The target is a HAD-IIIA family hydrolase from the Burkholderia cepacia complex.

Target sequence: GGRPPRPRPGRARCPNPGPRRGGGGGRGGGGAPRRRPATGMPIAVVSNQAGVALGRFAEHELGAVRQRLAELFEQNGAALADFFYCPHHPEGSVPRYTCDCVCRKPRPGMLRRALAALGAAAEWSWMIGDILDDVEAGRAARCNTILVDCGNETEWRIDAARTPHHVVDRLDLAADIVMRETVRRHDAWVRQ

Starting minibinder: MSEFRRRLRNLNGDFDPSHVIIIEIARWPDSDDSGGFEFERKVKRQLRRFLRRLRRYFRRYRRR

Here is the predicted structure of the unmutated complex.
């Protein structure tokens, strides 16, 4: 055959394909007793961190990111309930992290793990992100979705799986939507 | 049913349906060291506004 082979999509099995829990190293985290959060509901952060697969930094350096996020939450009277990240990329340069995983957004693996870890019902939960891959991950996990249109989404490939339930242009405006809709739904649920 | 549901609604911390807010925070700079300090400042400002607004709404809701 004289034709060059087509590049294969990243179908190779990843040795560690699942989402990673920050600070817990992919192992079960400590179950410290939880107080009712001042924000009304627990908040988890999920993050694609392809820099690990691309050789830009080591996976263990994400421990400092988790710690700094937790500090920022605490400085504002809130708690970071959990942190999940995906260190993989199908076109990575570090073989251990080069795969087509289930956790890299727009796939829903990190969100599904967050829902399970927190005992949360997807239909009462929210995914807030700044690109349509975040929206797609949220819809695949059956969460309510908010796109923060702050200039990071540039492709705008829209279809049913990528249509946000709400769009705002700042993260603080997303809080308004979450609380207004949660209160509305909770009031309706109580009156049934 | 009604008395059972009222008792569930009145249990502290156990009444509300379980739910979670999941956020992708604006992408961390992976290689731009010149912007690292400014990036953290932006994340801090965004989180401060967001978290304070949630806390304000929830305080108002609890008073109803």
């Amino acid at each position: 055959g004289g034709r060059p082979p087509r590049p294969r999509p990243g179908r190779a099995r990843c040795p560690n394909p699942g989402p990673r829990r920050g600070g817990g190293g992919g192992r079960g985290g400590g179950g410290a007793p939880r107080r009712r959060p001042a924000t009304g509901m627990p908040i988890a952060v999920v993050s694609n961190q392809a820099g690990v697969a691309l050789g830009r930094f080591a996976e263990h350096e994400l421990g400092a990111v988790r710690q700094r996020l937790a500090e920022l939450f605490e400085q504002n009277g809130a708690a970071l309930a959990d942190f999940f990240y995906c260190p993989h990329h199908p076109e990575g340069s570090v073989p251990r992290y080069t795969c087509d995983c289930v956790c890299r957004k727009p796939r829903p693996g990190m969100l599904r793990r967050a829902l399970a870890a927190l005992g949360a019902a997807a239909e009462w939960s929210w995914m807030i992100g700044d690109i349509l891959d975040d929206v797609e991950a949220g819809r695949a996990a059956r969460c309510n979705t908010i796109l923060v249109d702050c200039g990071n989404e540039t492709e705008w490939r829209i279809d049913a799986a990528r249509t946000p339930h709400h769009v705002v242009d700042r993260l603080d405006l997303a809080a308004d939507i979450v609380m207004r809709e949660t209160v509305r739904r909770h009031d309706a649920w109580v009156r049934q | 049913m009604s008395e059972f549901r009222r008792r569930l609604r009145n249990l502290n911390g156990d009444f509300d349906p379980s739910h979670v807010i999941i956020i992708e925070i604006a992408r961390w700079p992976d290689s731009d060291d010149s912007g690292g300090f400014e990036f953290e400042r932006k994340v801090k400002r965004q989180l401060r506004r967001f978290l304070r607004r949630l806390r304000r709404y929830f305080r108002r809701y609890r008073r109803r």

All structures and binding outcomes here are computed predictions, not measurements.

## Variant 1: His19 and Arg48

Problem: The binder's loop residue His19 touches target Met41 and Trp124, and its helical Arg48 touches target Asn76. With histidine 19 to phenylalanine and arginine 48 to phenylalanine, is predicted binding tighter, looser or the same?

Solution: Looser. Both rings keep the old partners, and Phe19 adds target Thr182. The contacts don't explain the decline, and neither replacement can be blamed alone.

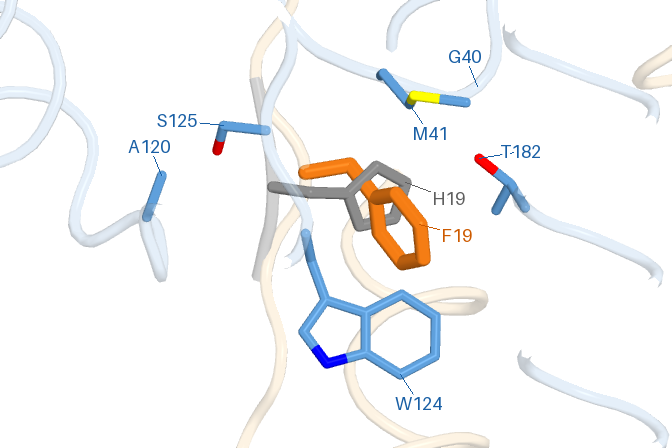
Histidine 19 to phenylalanine near target Met41, Trp124 and Thr182, with the old side chain gray, the new orange and the target blue. Throughout, dashed lines are the polar contacts of just the one model drawn; the text goes by what most predictions agree on, which may be fewer bonds.

## Variant 2: Ile22

Problem: Ile22, in the binder's strand, nestles against target Val46, Leu111, Leu115 and Met127, while its backbone hydrogen-bonds to Trp126 and Ile128. How does isoleucine 22 to asparagine shift predicted binding, if at all?

Solution: Sharply downward, and no reliable pose emerges. These greasy neighbors probably leave a polar amide without hydrogen-bond partners.

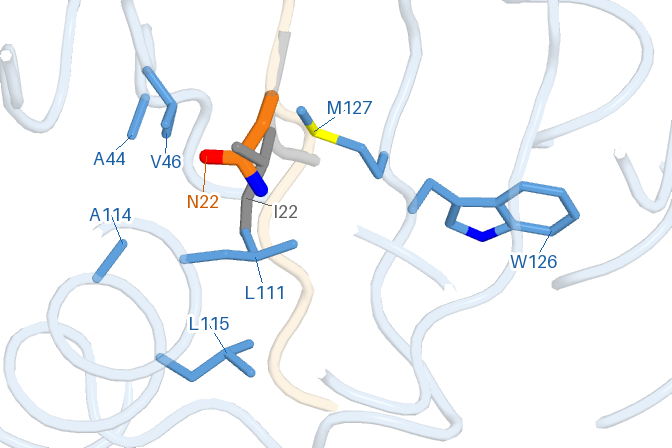
Isoleucine 22 to asparagine amid target Val46, Leu111, Leu115 and Met127.

## Variant 3: Ile22

Problem: Isoleucine 22 to glycine removes the side chain from that same hydrophobic pocket. Is the prediction better, worse or a tie?

Solution: Worse. The backbone bonds survive, but the side-chain contacts vanish and the binder shifts. An empty pocket seems costly, though less so than a polar occupant.

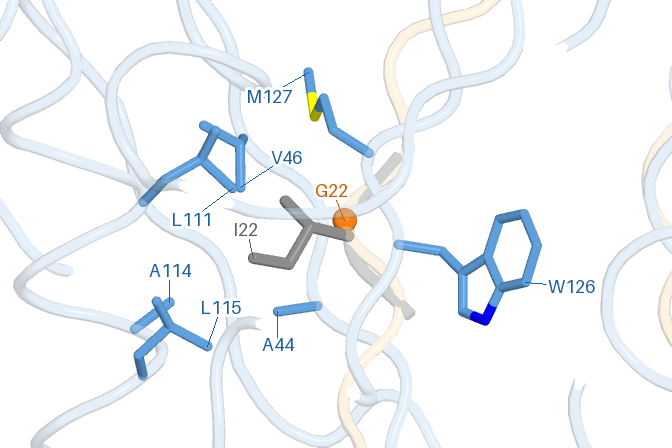
Isoleucine 22 to glycine beside target Val46, Leu111, Leu115 and Met127.

## Variant 4: His19 and Phe50

Problem: The binder's His19 meets target Met41 and Trp124, and its helical Phe50 meets target Ile128, Leu171 and Ala175. Do histidine 19 to phenylalanine and phenylalanine 50 to tyrosine leave less predicted affinity than the incumbent, the best design so far?

Solution: Yes, far less, with no dependable pose. Phe19 still allowed a pose in variant 1, so suspicion falls on burying tyrosine's hydroxyl, though that replacement is not isolated.

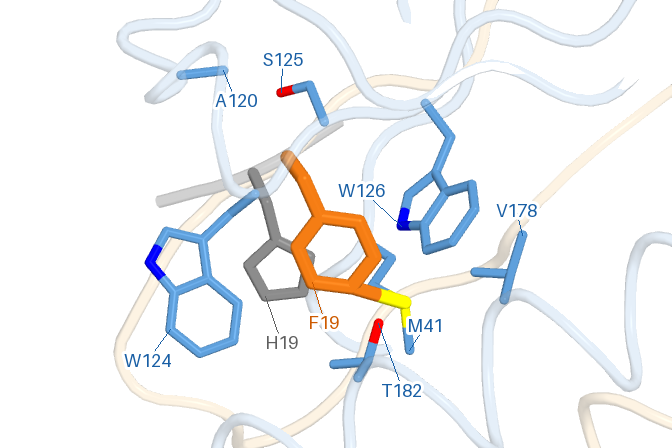
Histidine 19 to phenylalanine near target Met41, Trp124 and Thr182.

## Variant 5: Glu24

Problem: The binder's strand residue Glu24 forms a salt bridge with target Lys105 and a backbone bond with Ile128, and sits near the like-charged Asp134. What predicted outcome would you anticipate for glutamate 24 to phenylalanine?

Solution: A decline. The salt bridge goes, and Phe24 touches target Leu171 while its backbone bonds to Ala44 and Val46 instead. The strand appears to slip, perhaps because a charge anchor is missing.

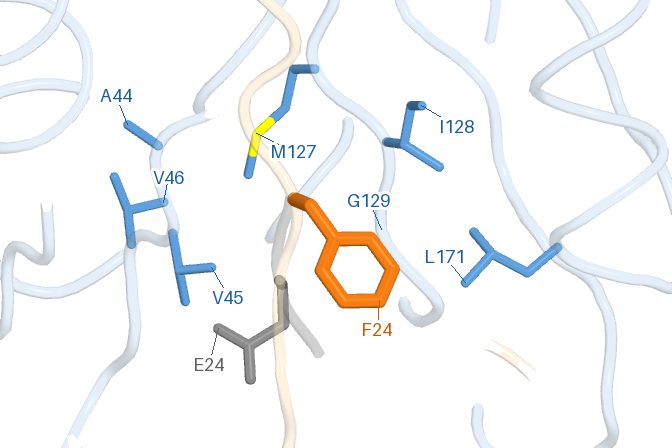
Glutamate 24 to phenylalanine near target Ala44, Val46 and Leu171.

## Variant 6: Pro17 and Ile21

Problem: The binder's loop residue Pro17 has no lasting target contact. Its strand residue Ile21 touches target Met41, Ile43, Ile128 and Val178, with backbone bonds to Pro42 and Ala44. On predicted binding, keep or toss proline 17 to histidine with isoleucine 21 to glutamate?

Solution: Toss; the prediction is far worse, with no convincing pose. Burying a charge among hydrophobic residues is the likely cause, though His17 may contribute.

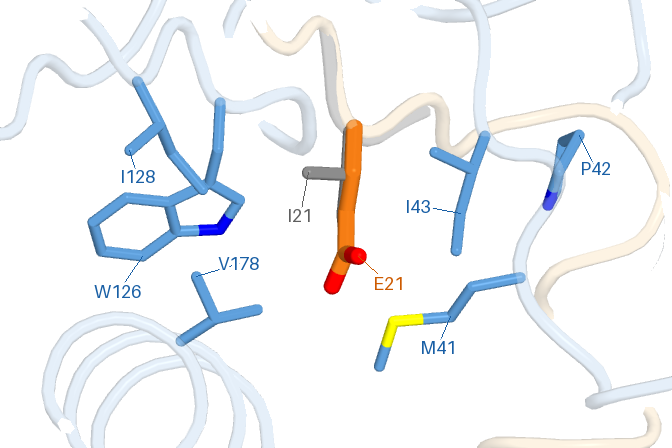
Isoleucine 21 to glutamate amid target Met41, Ile43, Ile128 and Val178.

## Variant 7: Ile23 and Phe50

Problem: The binder's strand residue Ile23 touches target Ile43 and backbone-bonds to Ala44 and Val46, while its Phe50 covers target Ile128, Leu171 and Ala175. With isoleucine 23 to asparagine and phenylalanine 50 to isoleucine, is modelled binding tighter, looser or the same?

Solution: Much looser, and the binder cannot be placed reliably. Added polarity at 23, a lost ring at 50, or both could disrupt the hydrophobic core.

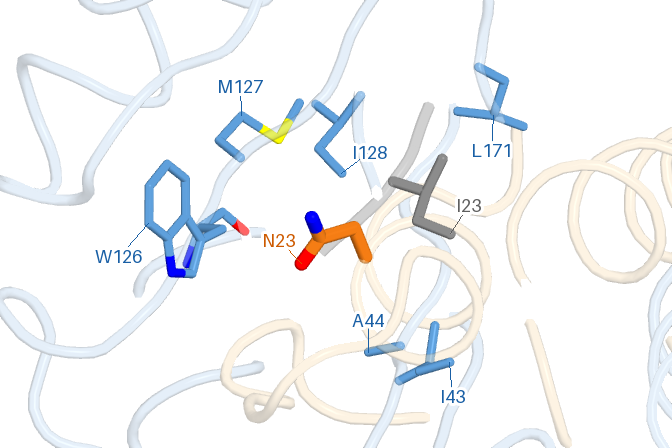
Isoleucine 23 to asparagine, laid onto the earlier design's pose, near target Ile43, Ala44 and Ile128.

## Variant 8: Ile21 and Ile22

Problem: The binder's Ile21 faces target Met41, Ile43, Ile128 and Val178, and its Ile22 faces target Val46, Leu111, Leu115 and Met127. How does predicted binding shift with isoleucine 21 to phenylalanine and isoleucine 22 to valine?

Solution: Downward. Phe21 adds target Trp126, while the shorter Val22 loses Leu115. Both remain hydrophobic, so shape probably matters too, whether through crowding at 21 or underfilling at 22.

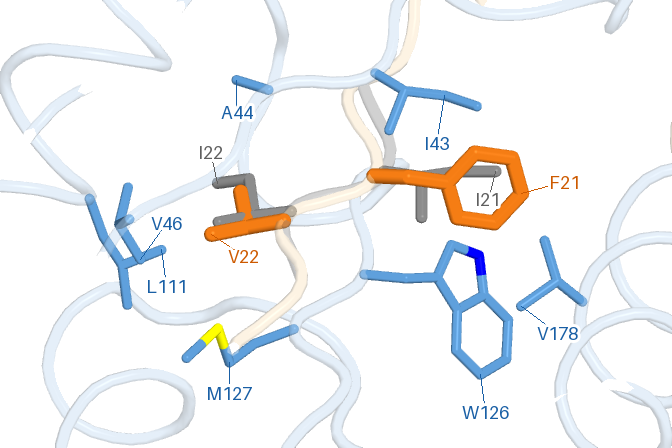
Isoleucine 21 to phenylalanine and isoleucine 22 to valine among target Ile43, Val46, Leu111 and Trp126.

## Variant 9: His19 and Ile22

Problem: The binder's His19 lies against target Met41 and Trp124, and its Ile22 fills the pocket by target Val46 and Leu111. Is histidine 19 to phenylalanine with isoleucine 22 to arginine predicted to be better, worse or a tie?

Solution: Far worse, without a trustworthy pose. As with asparagine, the pocket probably rejects a polar side chain, although Phe19's share is unknown.

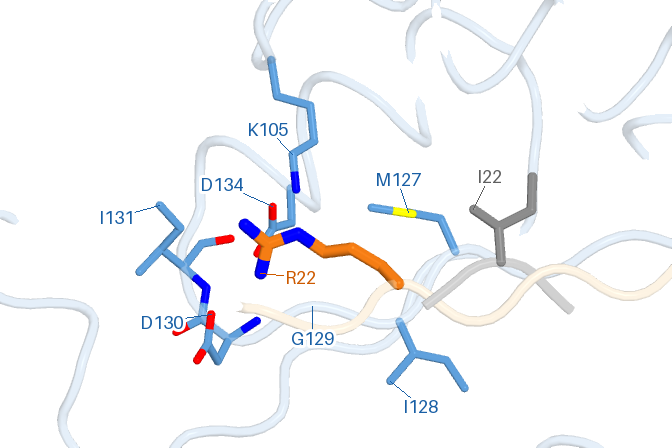
Isoleucine 22 to arginine, laid onto the earlier design's pose, with target Lys105, Met127 and Asp134.

## Variant 10: Ser18

Problem: The binder's loop residue Ser18 makes a backbone hydrogen bond with target Ala121. Does serine 18 to alanine retain less predicted affinity than the incumbent?

Solution: No, about the same. Ala18 keeps that bond, suggesting the hydroxyl is dispensable. The incumbent stays.

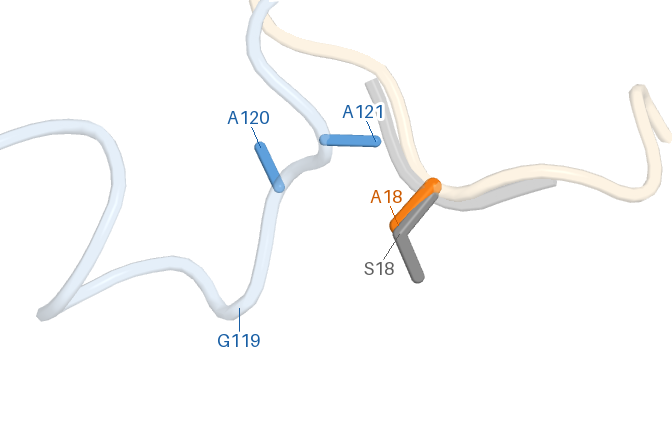
Serine 18 to alanine beside target Gly119, Ala120 and Ala121.

## Variant 11: Leu54

Problem: Leu54, on the binder's second helix, rests against target Thr39, Ala175 and Met179. What would you expect of predicted binding after leucine 54 to asparagine?

Solution: A steep decline, with no credible pose. The side chains are similar in size, so polarity in a largely nonpolar site is the probable trouble.

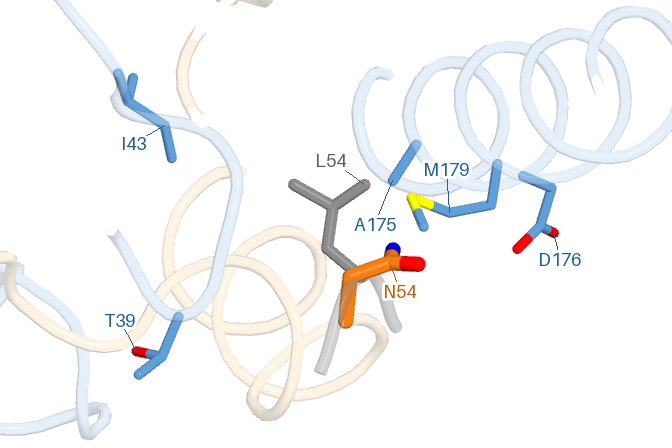
Leucine 54 to asparagine near target Thr39, Ala175 and Met179.

## Variant 12: His19

Problem: The binder's His19 sits just before its strand, touching target Met41 and Trp124. On predicted binding, keep or toss histidine 19 to proline?

Solution: Keep; predicted binding improves, making this the incumbent. Pro19 holds the same partners. The binder's Phe15, Ile23 and Glu24 gain target Trp124, Ile128 and Ser47 respectively, though Ser18 loses its backbone bond. Proline may stiffen the entry to the strand, which phenylalanine would not do.

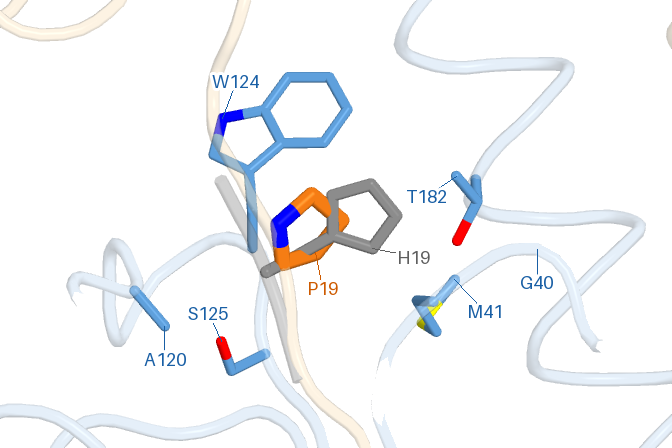
Histidine 19 to proline beside target Met41 and Trp124.

## Variant 13: Asn10 and Glu24

Problem: Asn10, in the binder's first helix, has no persistent target contact. Its Glu24 pairs with target Lys105 and touches Ser47 and Asp134. With asparagine 10 to phenylalanine and glutamate 24 to phenylalanine, is predicted binding tighter, looser or the same?

Solution: Looser. Phe10 reaches target His186. Phe24 stays by target Lys105 but cannot form the salt bridge, and the binder's Arg27 loses its own with target Asp130. Lost charge pairing would fit variant 5, though Phe10 may also matter.

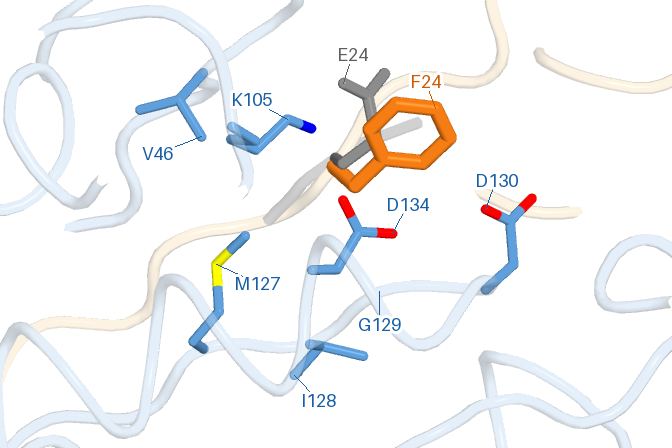
Glutamate 24 to phenylalanine near target Lys105, Asp130 and Asp134.

## Variant 14: Ser18 and Phe58

Problem: The binder's Ser18 now only grazes target Gly119, Ala120 and Ala121, and its helical Phe58 lies along target Arg36, Ala38, Thr39 and Gly40. How does predicted binding shift with serine 18 to proline and phenylalanine 58 to isoleucine?

Solution: Upward, and both replacements join the incumbent. Pro18 restores the backbone bond to target Ala121, while Ile58 touches target Thr39, Gly40 and Met179. The binder's Asp14 gains a salt bridge with target Arg36, and Phe15 moves to target Gly40 and Met179. A stiffer loop or room freed at 58 could explain the gain.

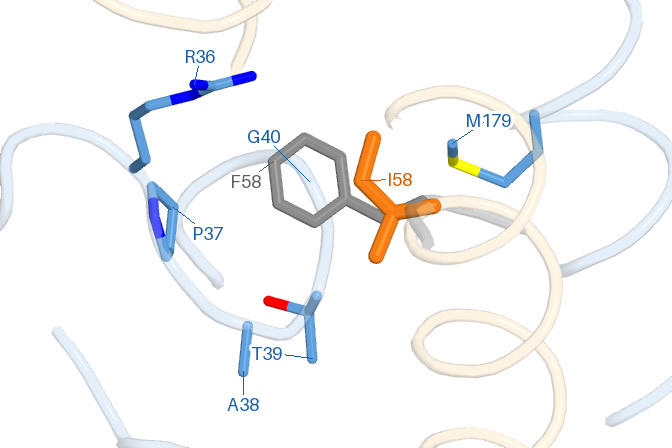
Phenylalanine 58 to isoleucine near target Arg36, Thr39, Gly40 and Met179.

## Variant 15: Asn10 and Ile22

Problem: The binder's Asn10 now hydrogen-bonds through its backbone to target Arg35, and its Ile22 touches target Val46, Leu111, Ala114, Leu115 and Met127. Is asparagine 10 to aspartate with isoleucine 22 to leucine predicted to be better, worse or a tie?

Solution: Worse. Leu22 keeps its partners, but Asp10 loses contact, the pose moves, and the binder's Phe15 leaves target Gly40, Met179 and Thr182. Leucine's weaker strand preference or the new charge could be responsible.

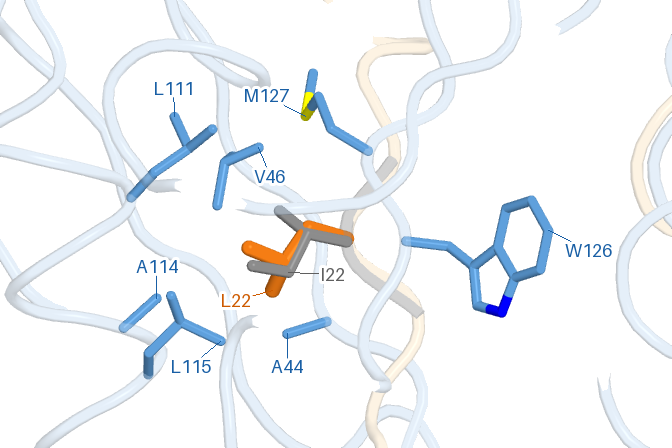
Isoleucine 22 to leucine amid target Val46, Leu111, Ala114, Leu115 and Met127.

## Variant 16: Gln46

Problem: The binder's helical Gln46 touches target Leu171. Does glutamine 46 to lysine leave less predicted affinity than the incumbent?

Solution: No, about the same. Lys46 only brushes Leu171, so this contact probably contributes little. The replacement is not carried forward.

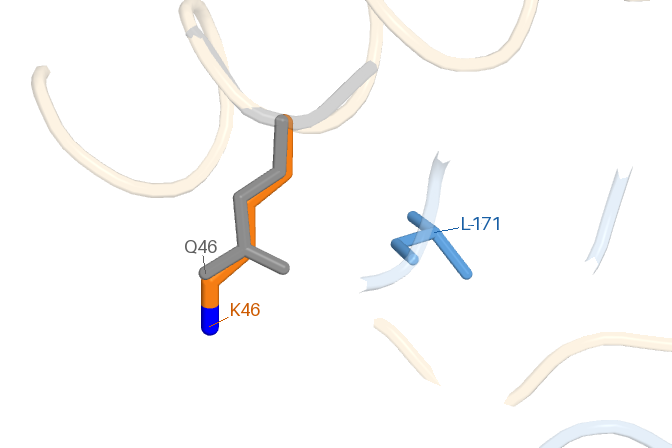
Glutamine 46 to lysine beside target Leu171.

## Variant 17: Gly35

Problem: The binder's loop residue Gly35 has no consistent target contact. What predicted outcome would you anticipate for glycine 35 to proline?

Solution: Essentially no change, so the incumbent stays. Pro35 meets target Phe57 and Val65, and the binder's Trp28 gains target Gly51 and Arg56. Extra contacts alone apparently do not ensure a gain.

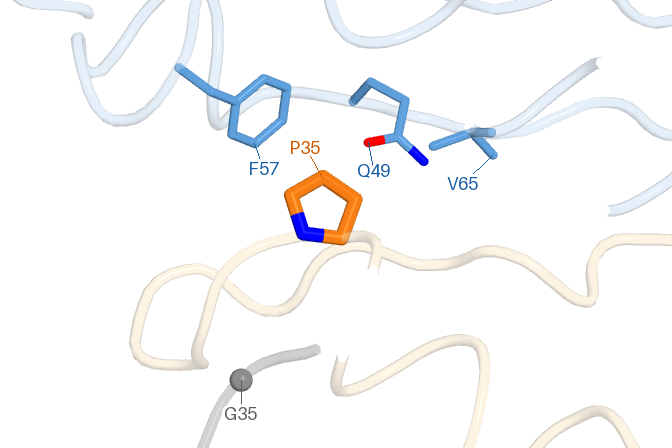
Glycine 35 to proline, with the old binder laid onto the new pose, near target Gln49, Phe57 and Val65.

## What this target wants

The best design is variant 14, carrying Pro18, Pro19 and Ile58. It is predicted to bind far better than the start, with a confidently modelled interface.

Final sequence: MSEFRRRLRNLNGDFDPPPVIIIEIARWPDSDDSGGFEFERKVKRQLRRFLRRLRRYIRRYRRR

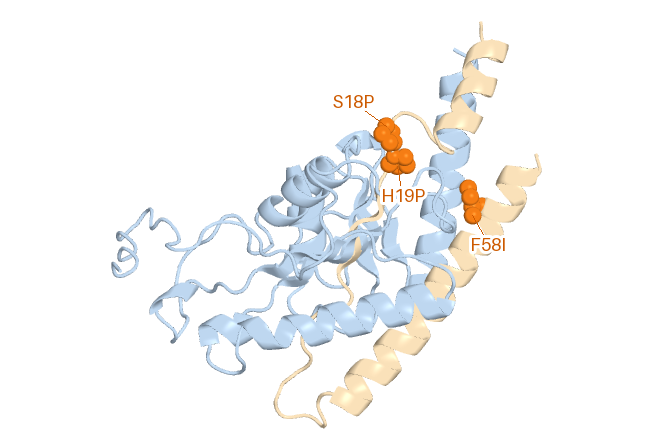
The final complex, with the target pale blue, the binder pale orange and the side chains that differ from the start as orange spheres.

The predictions favor a binder strand, residues 20 to 24, whose backbone pairs with target Pro42 to Val46 on one side and Trp126 to Ile128 on the other. Isoleucine fares best at 22 and is worth keeping at 21 and 23, although those were only changed in pairs. Glutamate at 24 supplies a salt bridge to target Lys105.

On the binder's helix, they favor leucine at 54 and, less certainly, phenylalanine at 50, both facing the target's helix around Ala175. Proline helps at binder position 19, and Pro18 with Ile58 helps as a pair. Binder positions 35 and 46 tolerate the replacements tried.

Above all, the predictions argue against polar or charged groups at the binder's hydrophobic positions 21 to 23, 50 and 54. They also disfavor emptying the pocket at 22 or trading the charge at 24 for an aromatic ring.